Q: How does a helical minibinder hold a surface where oily side chains lie among charged ones and exposed backbone? The target is a TfoX C-terminal domain-containing protein, and the binder has 93 residues.

Target: MNDELLNLKNLGKTSTQWLHAVGIHSATDLRRLGSVGAYRAVRARGFRASKVLLYAIEGALLDVHWNELSPDHKAALLGELETFPVRNKS

Starting binder: SAEEVVERIERRVERLIARAERAGRDALLSAAREARRLLRRLRRFISPRSVERALRRLRRIAREPLPEEEAFALGDFIEEAAEELRRLARALR

The two are predicted to dock like this:
Amino acid sequence: MNDELLNLKNLGKTSTQWLHAVGIHSATDLRRLGSVGAYRAVRARGFRASKVLLYAIEGALLDVHWNELSPDHKAALLGELETFPVRNKS
Amino acid sequence: SAEEVVERIERRVERLIARAERAGRDALLSAAREARRLLRRLRRFISPRSVERALRRLRRIAREPLPEEEAFALGDFIEEAAEELRRLARALR
């Protein structure tokens, strides 16, 4: 079986390598953590992921191109990202 | 002012163009130049309707198939530009 993450929309070689580096290897793993969780893990590892990666992961889970996410949807994702406790970053 | 907002966004796309030229990223350069043309048209006549058209066109440019690194760079610019233009549209109403 090829890299399952590469079969998802929006994700490519770099983003999938970052996800693998943080222990995310399958669509099931990605779905379990959600886009905010996965994005946070990638950032915490020190990779220079932008907000576009957050949207890319969300779109991958929904099977849509990331720029088809509505502005309200993108704002909700950013809001979730800001509400995570800093002291218990994981 | 409205003109200053659009001009600021234009300066940001000029920096993206310069970066794409230095890196030899032809697809990114083409998409960024299209965004620049769009912003230049917008600056000539700024209204809620023209800003909305600009937002739709920027979204279309963002869908252009690009290598991942280029898509993220273009996406970063477009997301920031779209946020500023939405704020501008609200201010114009």

A: It has to cover nonpolar surface while compensating polar groups for the water they lose. All structures and binding changes here are computed predictions, with no laboratory measurement behind them.

Q: Take the binder replacements E68D and A71M. Binder E68 rests against target G12, T14 and S15, hydrogen-bonding to their backbone and the S15 side chain; binder A71 has no lasting contact. This variant and the start bind about equally: true or false?

A: False; it is predicted to bind better and becomes the parent sequence. D68 bonds to the backbone of target G12 and S15 and the side chains of T14 and S15. M71 reaches target N10 and W66, while binder R86 leaves target P71. The shorter acid or the added packing could be responsible.

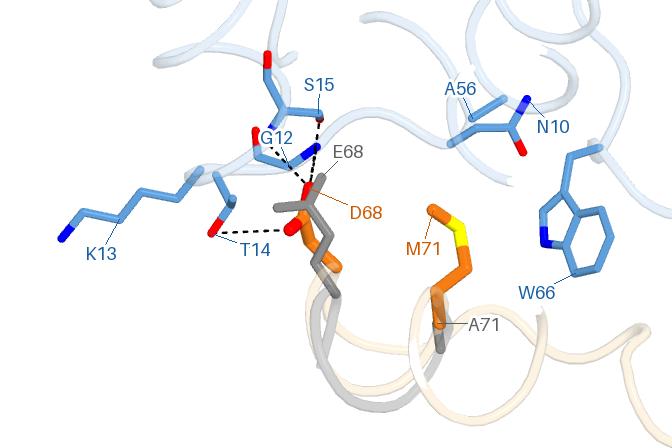
E68D and A71M near target N10, G12, T14, S15 and W66, with old side chains gray, new ones orange and target residues blue. Only one of the repeated predictions is pictured each time, with dashes for its possible hydrogen bonds; the text counts only contacts that most of the models share.

Q: Binder R63 grazes target H65 and E68, and F72 lies against target W18, V52 and L53. What do R63H and F72N do to binding?

A: They greatly impair predicted binding, leaving no reliable placement. A polar amide probably suits that oily patch poorly, though R63H may contribute.

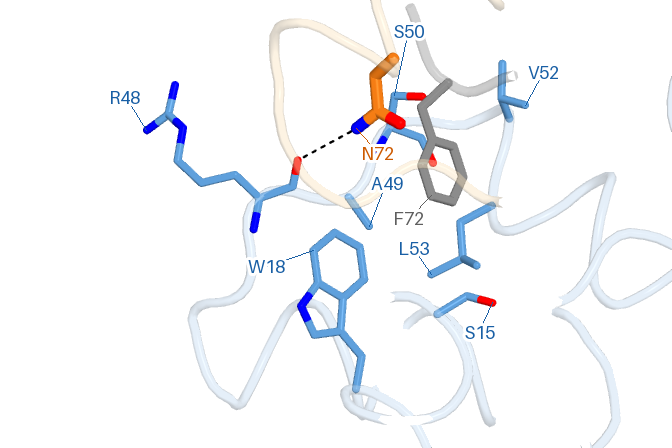
F72N beside target W18, V52 and L53.

Q: Binder E79 lies along target Y55 and W66 and forms a salt bridge with K74. Does E79W undermine what the parent sequence does well?

A: Yes, severely in the prediction, and the binder's position becomes uncertain. Tryptophan is bulkier and cannot pair with the lysine's charge, either of which may explain it.

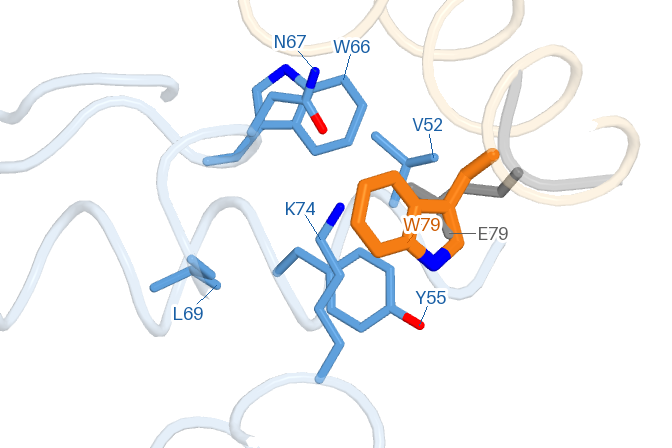
E79W overlaid on the earlier pose, near target Y55, W66 and K74.

Q: Binder R59 makes a backbone hydrogen bond with target N67 and touches P71. Is it true that the R59S variant binds about as well as the parent sequence?

A: No, predicted binding is far better, and R59S is carried forward. Serine keeps the backbone bond and adds another to target N67, plausibly because its short side chain holds a hydroxyl near that amide. Binder R63 also settles against target H65, and binder E69 against target T14.

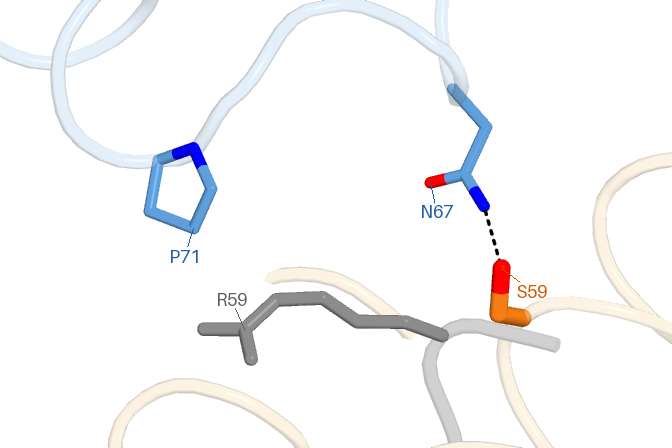
R59S with target N67 and P71.

Q: Binder G75 skims target V52 and W66, while E79 meets target Y55, W66 and K74. Explain the effect of G75L with E79A.

A: Modelled binding falls sharply, with no dependable arrangement. Alanine cannot form the salt bridge and leucine may crowd a close approach, but their effects are not separated.

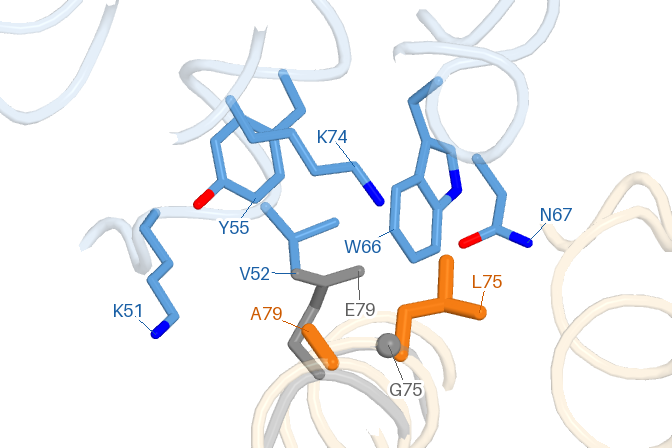
G75L and E79A overlaid on the earlier pose, near target V52, Y55, W66 and K74.

Q: Binder S59 bonds to target N67, and A62 nestles against target W66 and N67. Do S59N and A62V undermine that?

A: Yes, predicted binding is far worse. N59 retains only the backbone bond, and V62 just brushes target H65 and N67. Binder F72 gains target W18, but binder R63 and E69 lose their packing. The larger side chains may push helix 3 away.

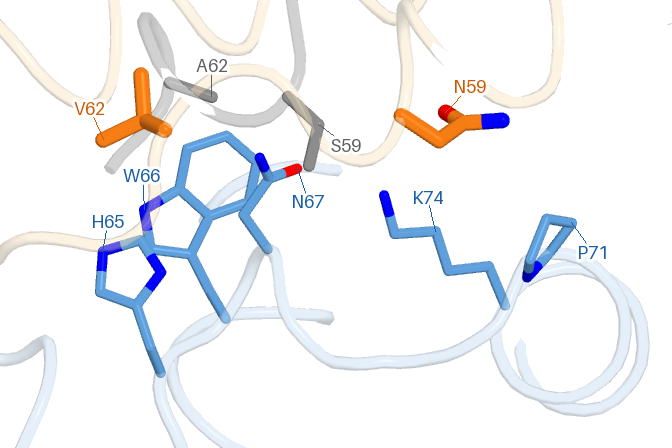
S59N and A62V near target H65, W66 and N67.

Q: Binder D68 hydrogen-bonds to target G12, T14 and S15, and R86 is back against target P71. True or false: D68T with R86V leaves binding about equal?

A: False; the prediction is much worse and gives no trustworthy complex. A carboxylate suits the exposed backbone NH groups at the start of a helix, so losing it may hurt, although R86V could share the blame.

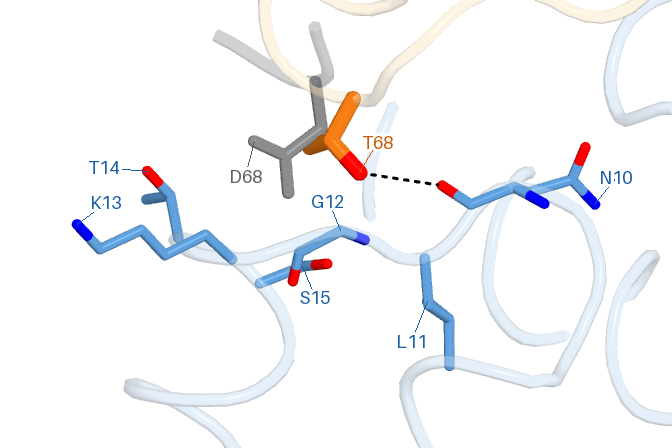
D68T beside target G12, T14 and S15.

Q: Binder E7, on helix 1, has no regular target partner, while E69 touches and hydrogen-bonds to target T14. What do E7R and E69H do?

A: They enhance predicted binding, and both join the parent sequence. R7 still has no partner and H69 only grazes target T14, so the contacts do not explain the gain.

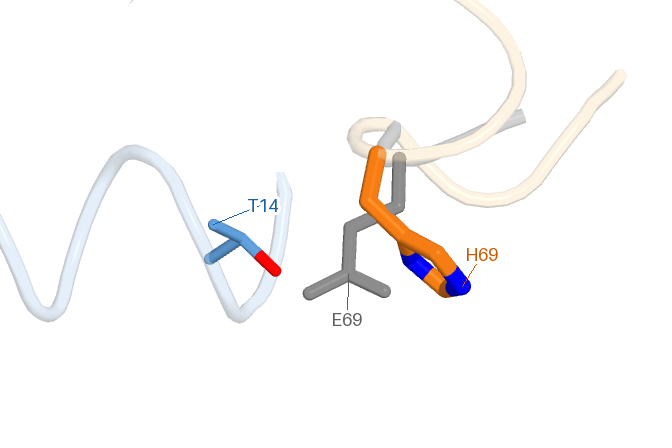
E69H next to target T14.

Q: Binder A23, also on helix 1, makes no lasting target contact. Does A23L undermine binding?

A: No, it keeps pace in the prediction, probably because leucine also stays out of the interface. The parent sequence retains A23.

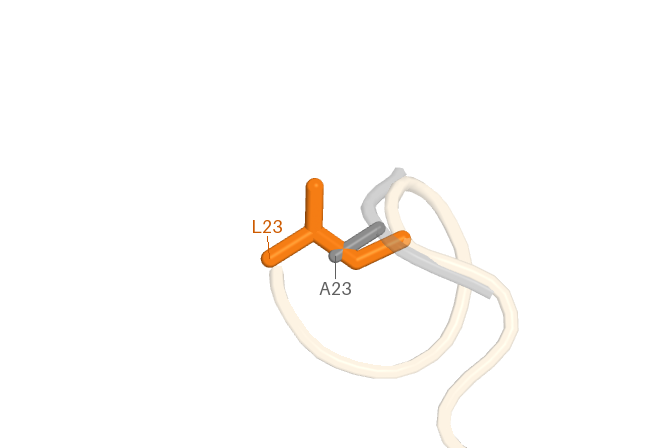
A23L, with no target residue near enough to draw.

Q: Binder S59 bonds to target N67, and R63 leans on target H65. Would a variant with S59T and R63N bind about equally?

A: No, it is expected to bind far worse. T59 makes a backbone bond with target N67, and N63 bonds to target H65 and N67. These new bonds apparently do not make up for what serine or arginine supplies.

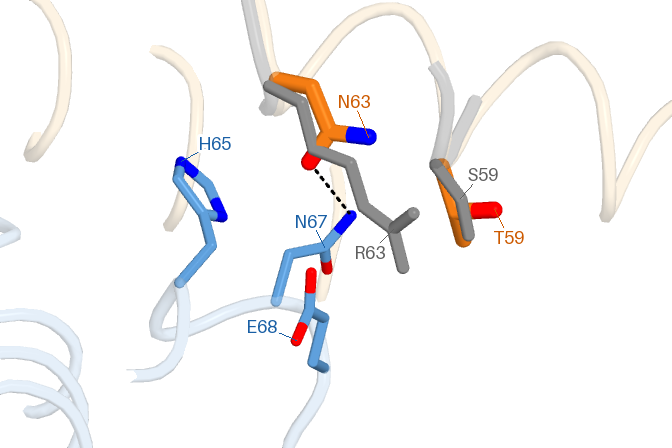
S59T and R63N near target H65, N67 and E68.

Q: Binder F72 covers target V52 and L53, and binder E80 lightly touches target K51. What do F72L and E80T do to binding?

A: They impair it by a large predicted margin. L72 touches target W18, V52 and L53, and T80 has no steady partner. Binder S59 gains a backbone bond with target N67, but D76 loses target S50 and R86 loses target P71. Helix 4 may sit differently without the ring or the acid.

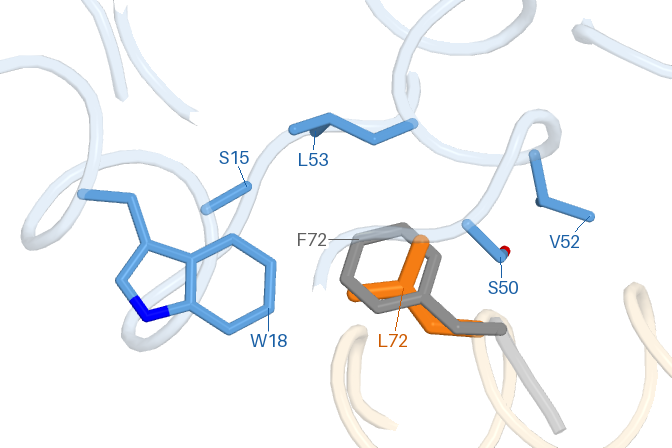
F72L beside target W18, V52 and L53.

Q: Binder R63 rests against target H65. Does R63E alone undermine the parent sequence?

A: Yes, it strongly weakens modelled binding. The new glutamate sits close to target E68, so repulsion between like charges is a likely cause, perhaps along with the lost arginine contact.

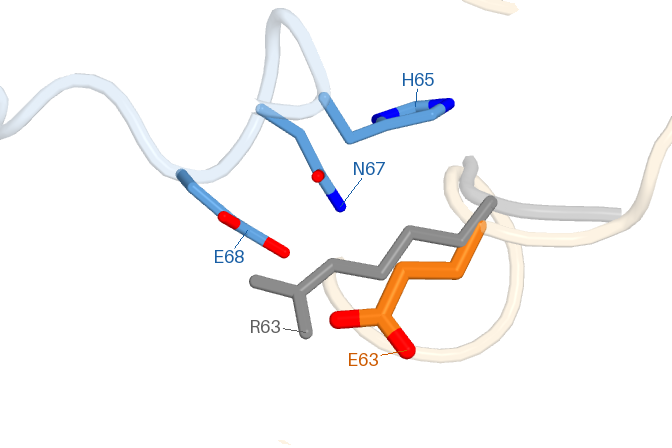
R63E near target H65, N67 and E68.

Q: Binder F72 rests on target V52 and L53, and E79 pairs with target K74. True or false: F72M with E79K binds about equally?

A: False; computed binding is far worse, with no settled placement. Lysine would face another positive charge, and methionine may fill the ring's space poorly.

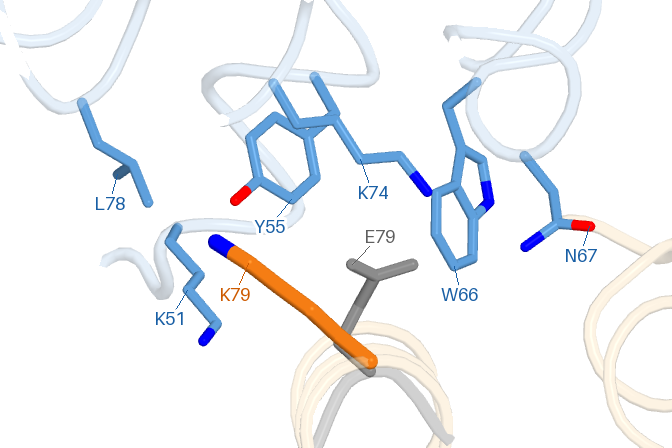
E79K overlaid on the earlier pose, near target Y55, W66 and K74.

Q: Binder A62 fits against target W66 and N67. Explain what A62E does.

A: It greatly weakens predicted binding. E62 still touches target W66, but binder S59, R63 and R86 lose their contacts with target N67, H65 and P71, respectively. The space probably suits only a small side chain.

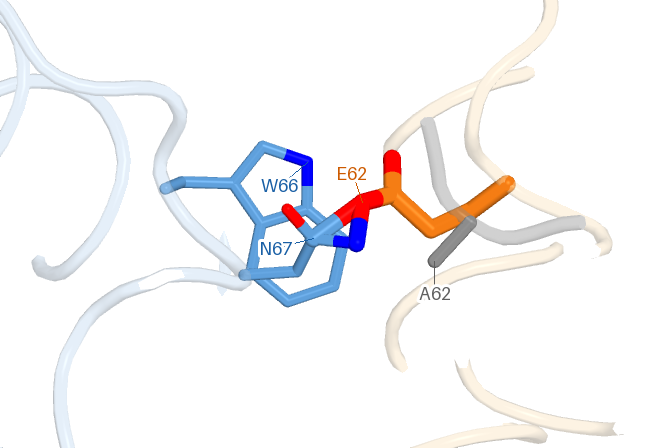
A62E beside target W66 and N67.

Q: Binder M71 lies on target W66, and F72 on target V52 and L53. Do M71A and F72L undermine that packing?

A: Yes, predicted binding drops steeply, and no reliable complex emerges. Shrinking both neighbours probably leaves too little nonpolar contact.

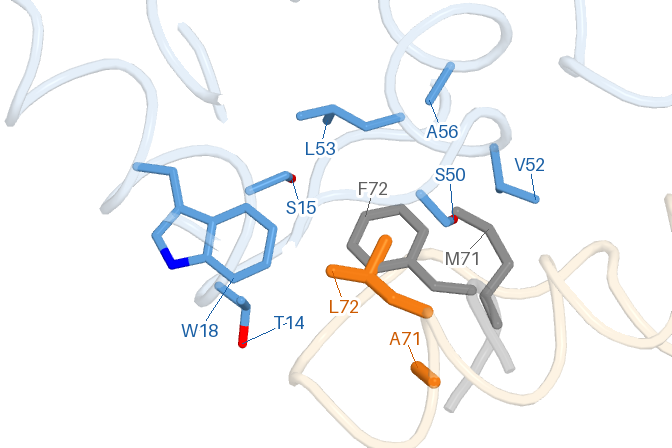
M71A and F72L near target W18, V52, L53 and A56.

Q: With binder R63 on target H65 and M71 on target W66, is binding about equal after R63L and M71I?

A: No, it is predicted to be far worse, with the placement unresolved. Branched side chains may lack the reach of arginine and methionine, though neither replacement is isolated.

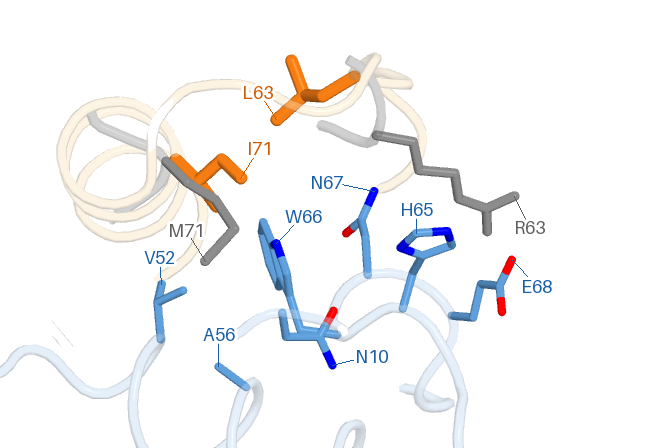
R63L and M71I near target N10, H65 and W66.

Q: What does F72V do where the binder's ring meets target V52 and L53?

A: It severely impairs predicted binding, leaving no convincing pose. Valine is hydrophobic too, so size and shape probably matter, consistent with the leucine, methionine and asparagine variants.

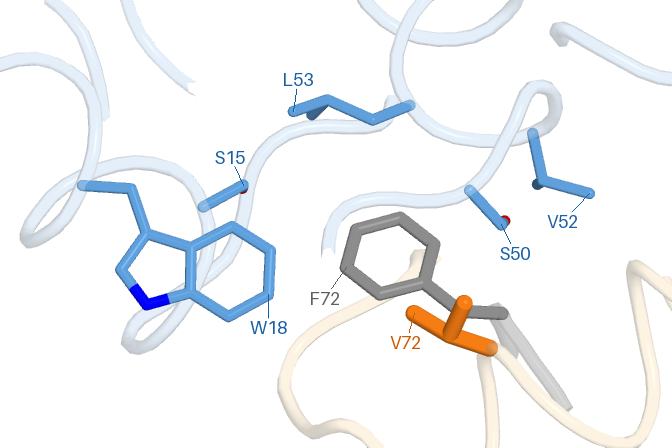
F72V beside target W18, V52 and L53.

Q: Which design comes out best overall?

A: The one carrying E7R, R59S, E68D, E69H and A71M. It is predicted to bind far better than the start, with a confidently modelled interface.

Final binder: SAEEVVRRIERRVERLIARAERAGRDALLSAAREARRLLRRLRRFISPRSVERALRRLSRIAREPLPDHEMFALGDFIEEAAEELRRLARALR

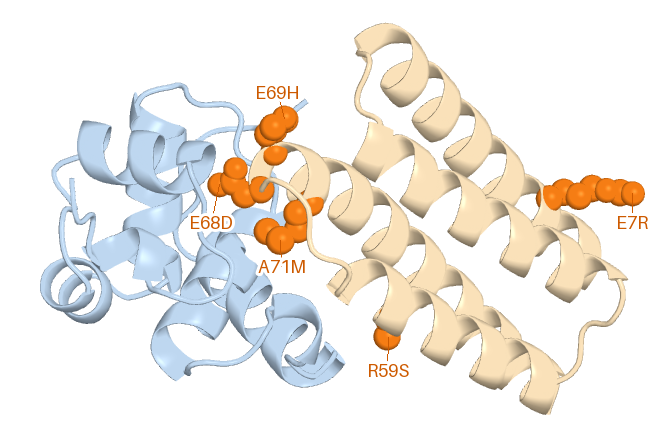
The final complex, with the target pale blue, the binder pale orange and side chains that differ from the start as orange spheres.

Q: What does this target want from a binder?

A: On binder helix 4, the predictions favor a short acid at 68 for target G12, T14 and S15, methionine at 71 for target W66, phenylalanine at 72 for target V52 and L53, and glutamate at 79 for target Y55, W66 and K74. Binder D76 and R86 add contacts with target S50 and P71. On helix 3, they favor serine at 59 for target N67, a small alanine at 62, and arginine at 63 against target H65.

Single replacements support the choices at 59, 62, 63, 72 and 79, while those at 68 and 71 rest on paired changes. The predictions argue against enlarging 62, placing an acid at 63, giving up the ring at 72 or removing the negative charge at 79.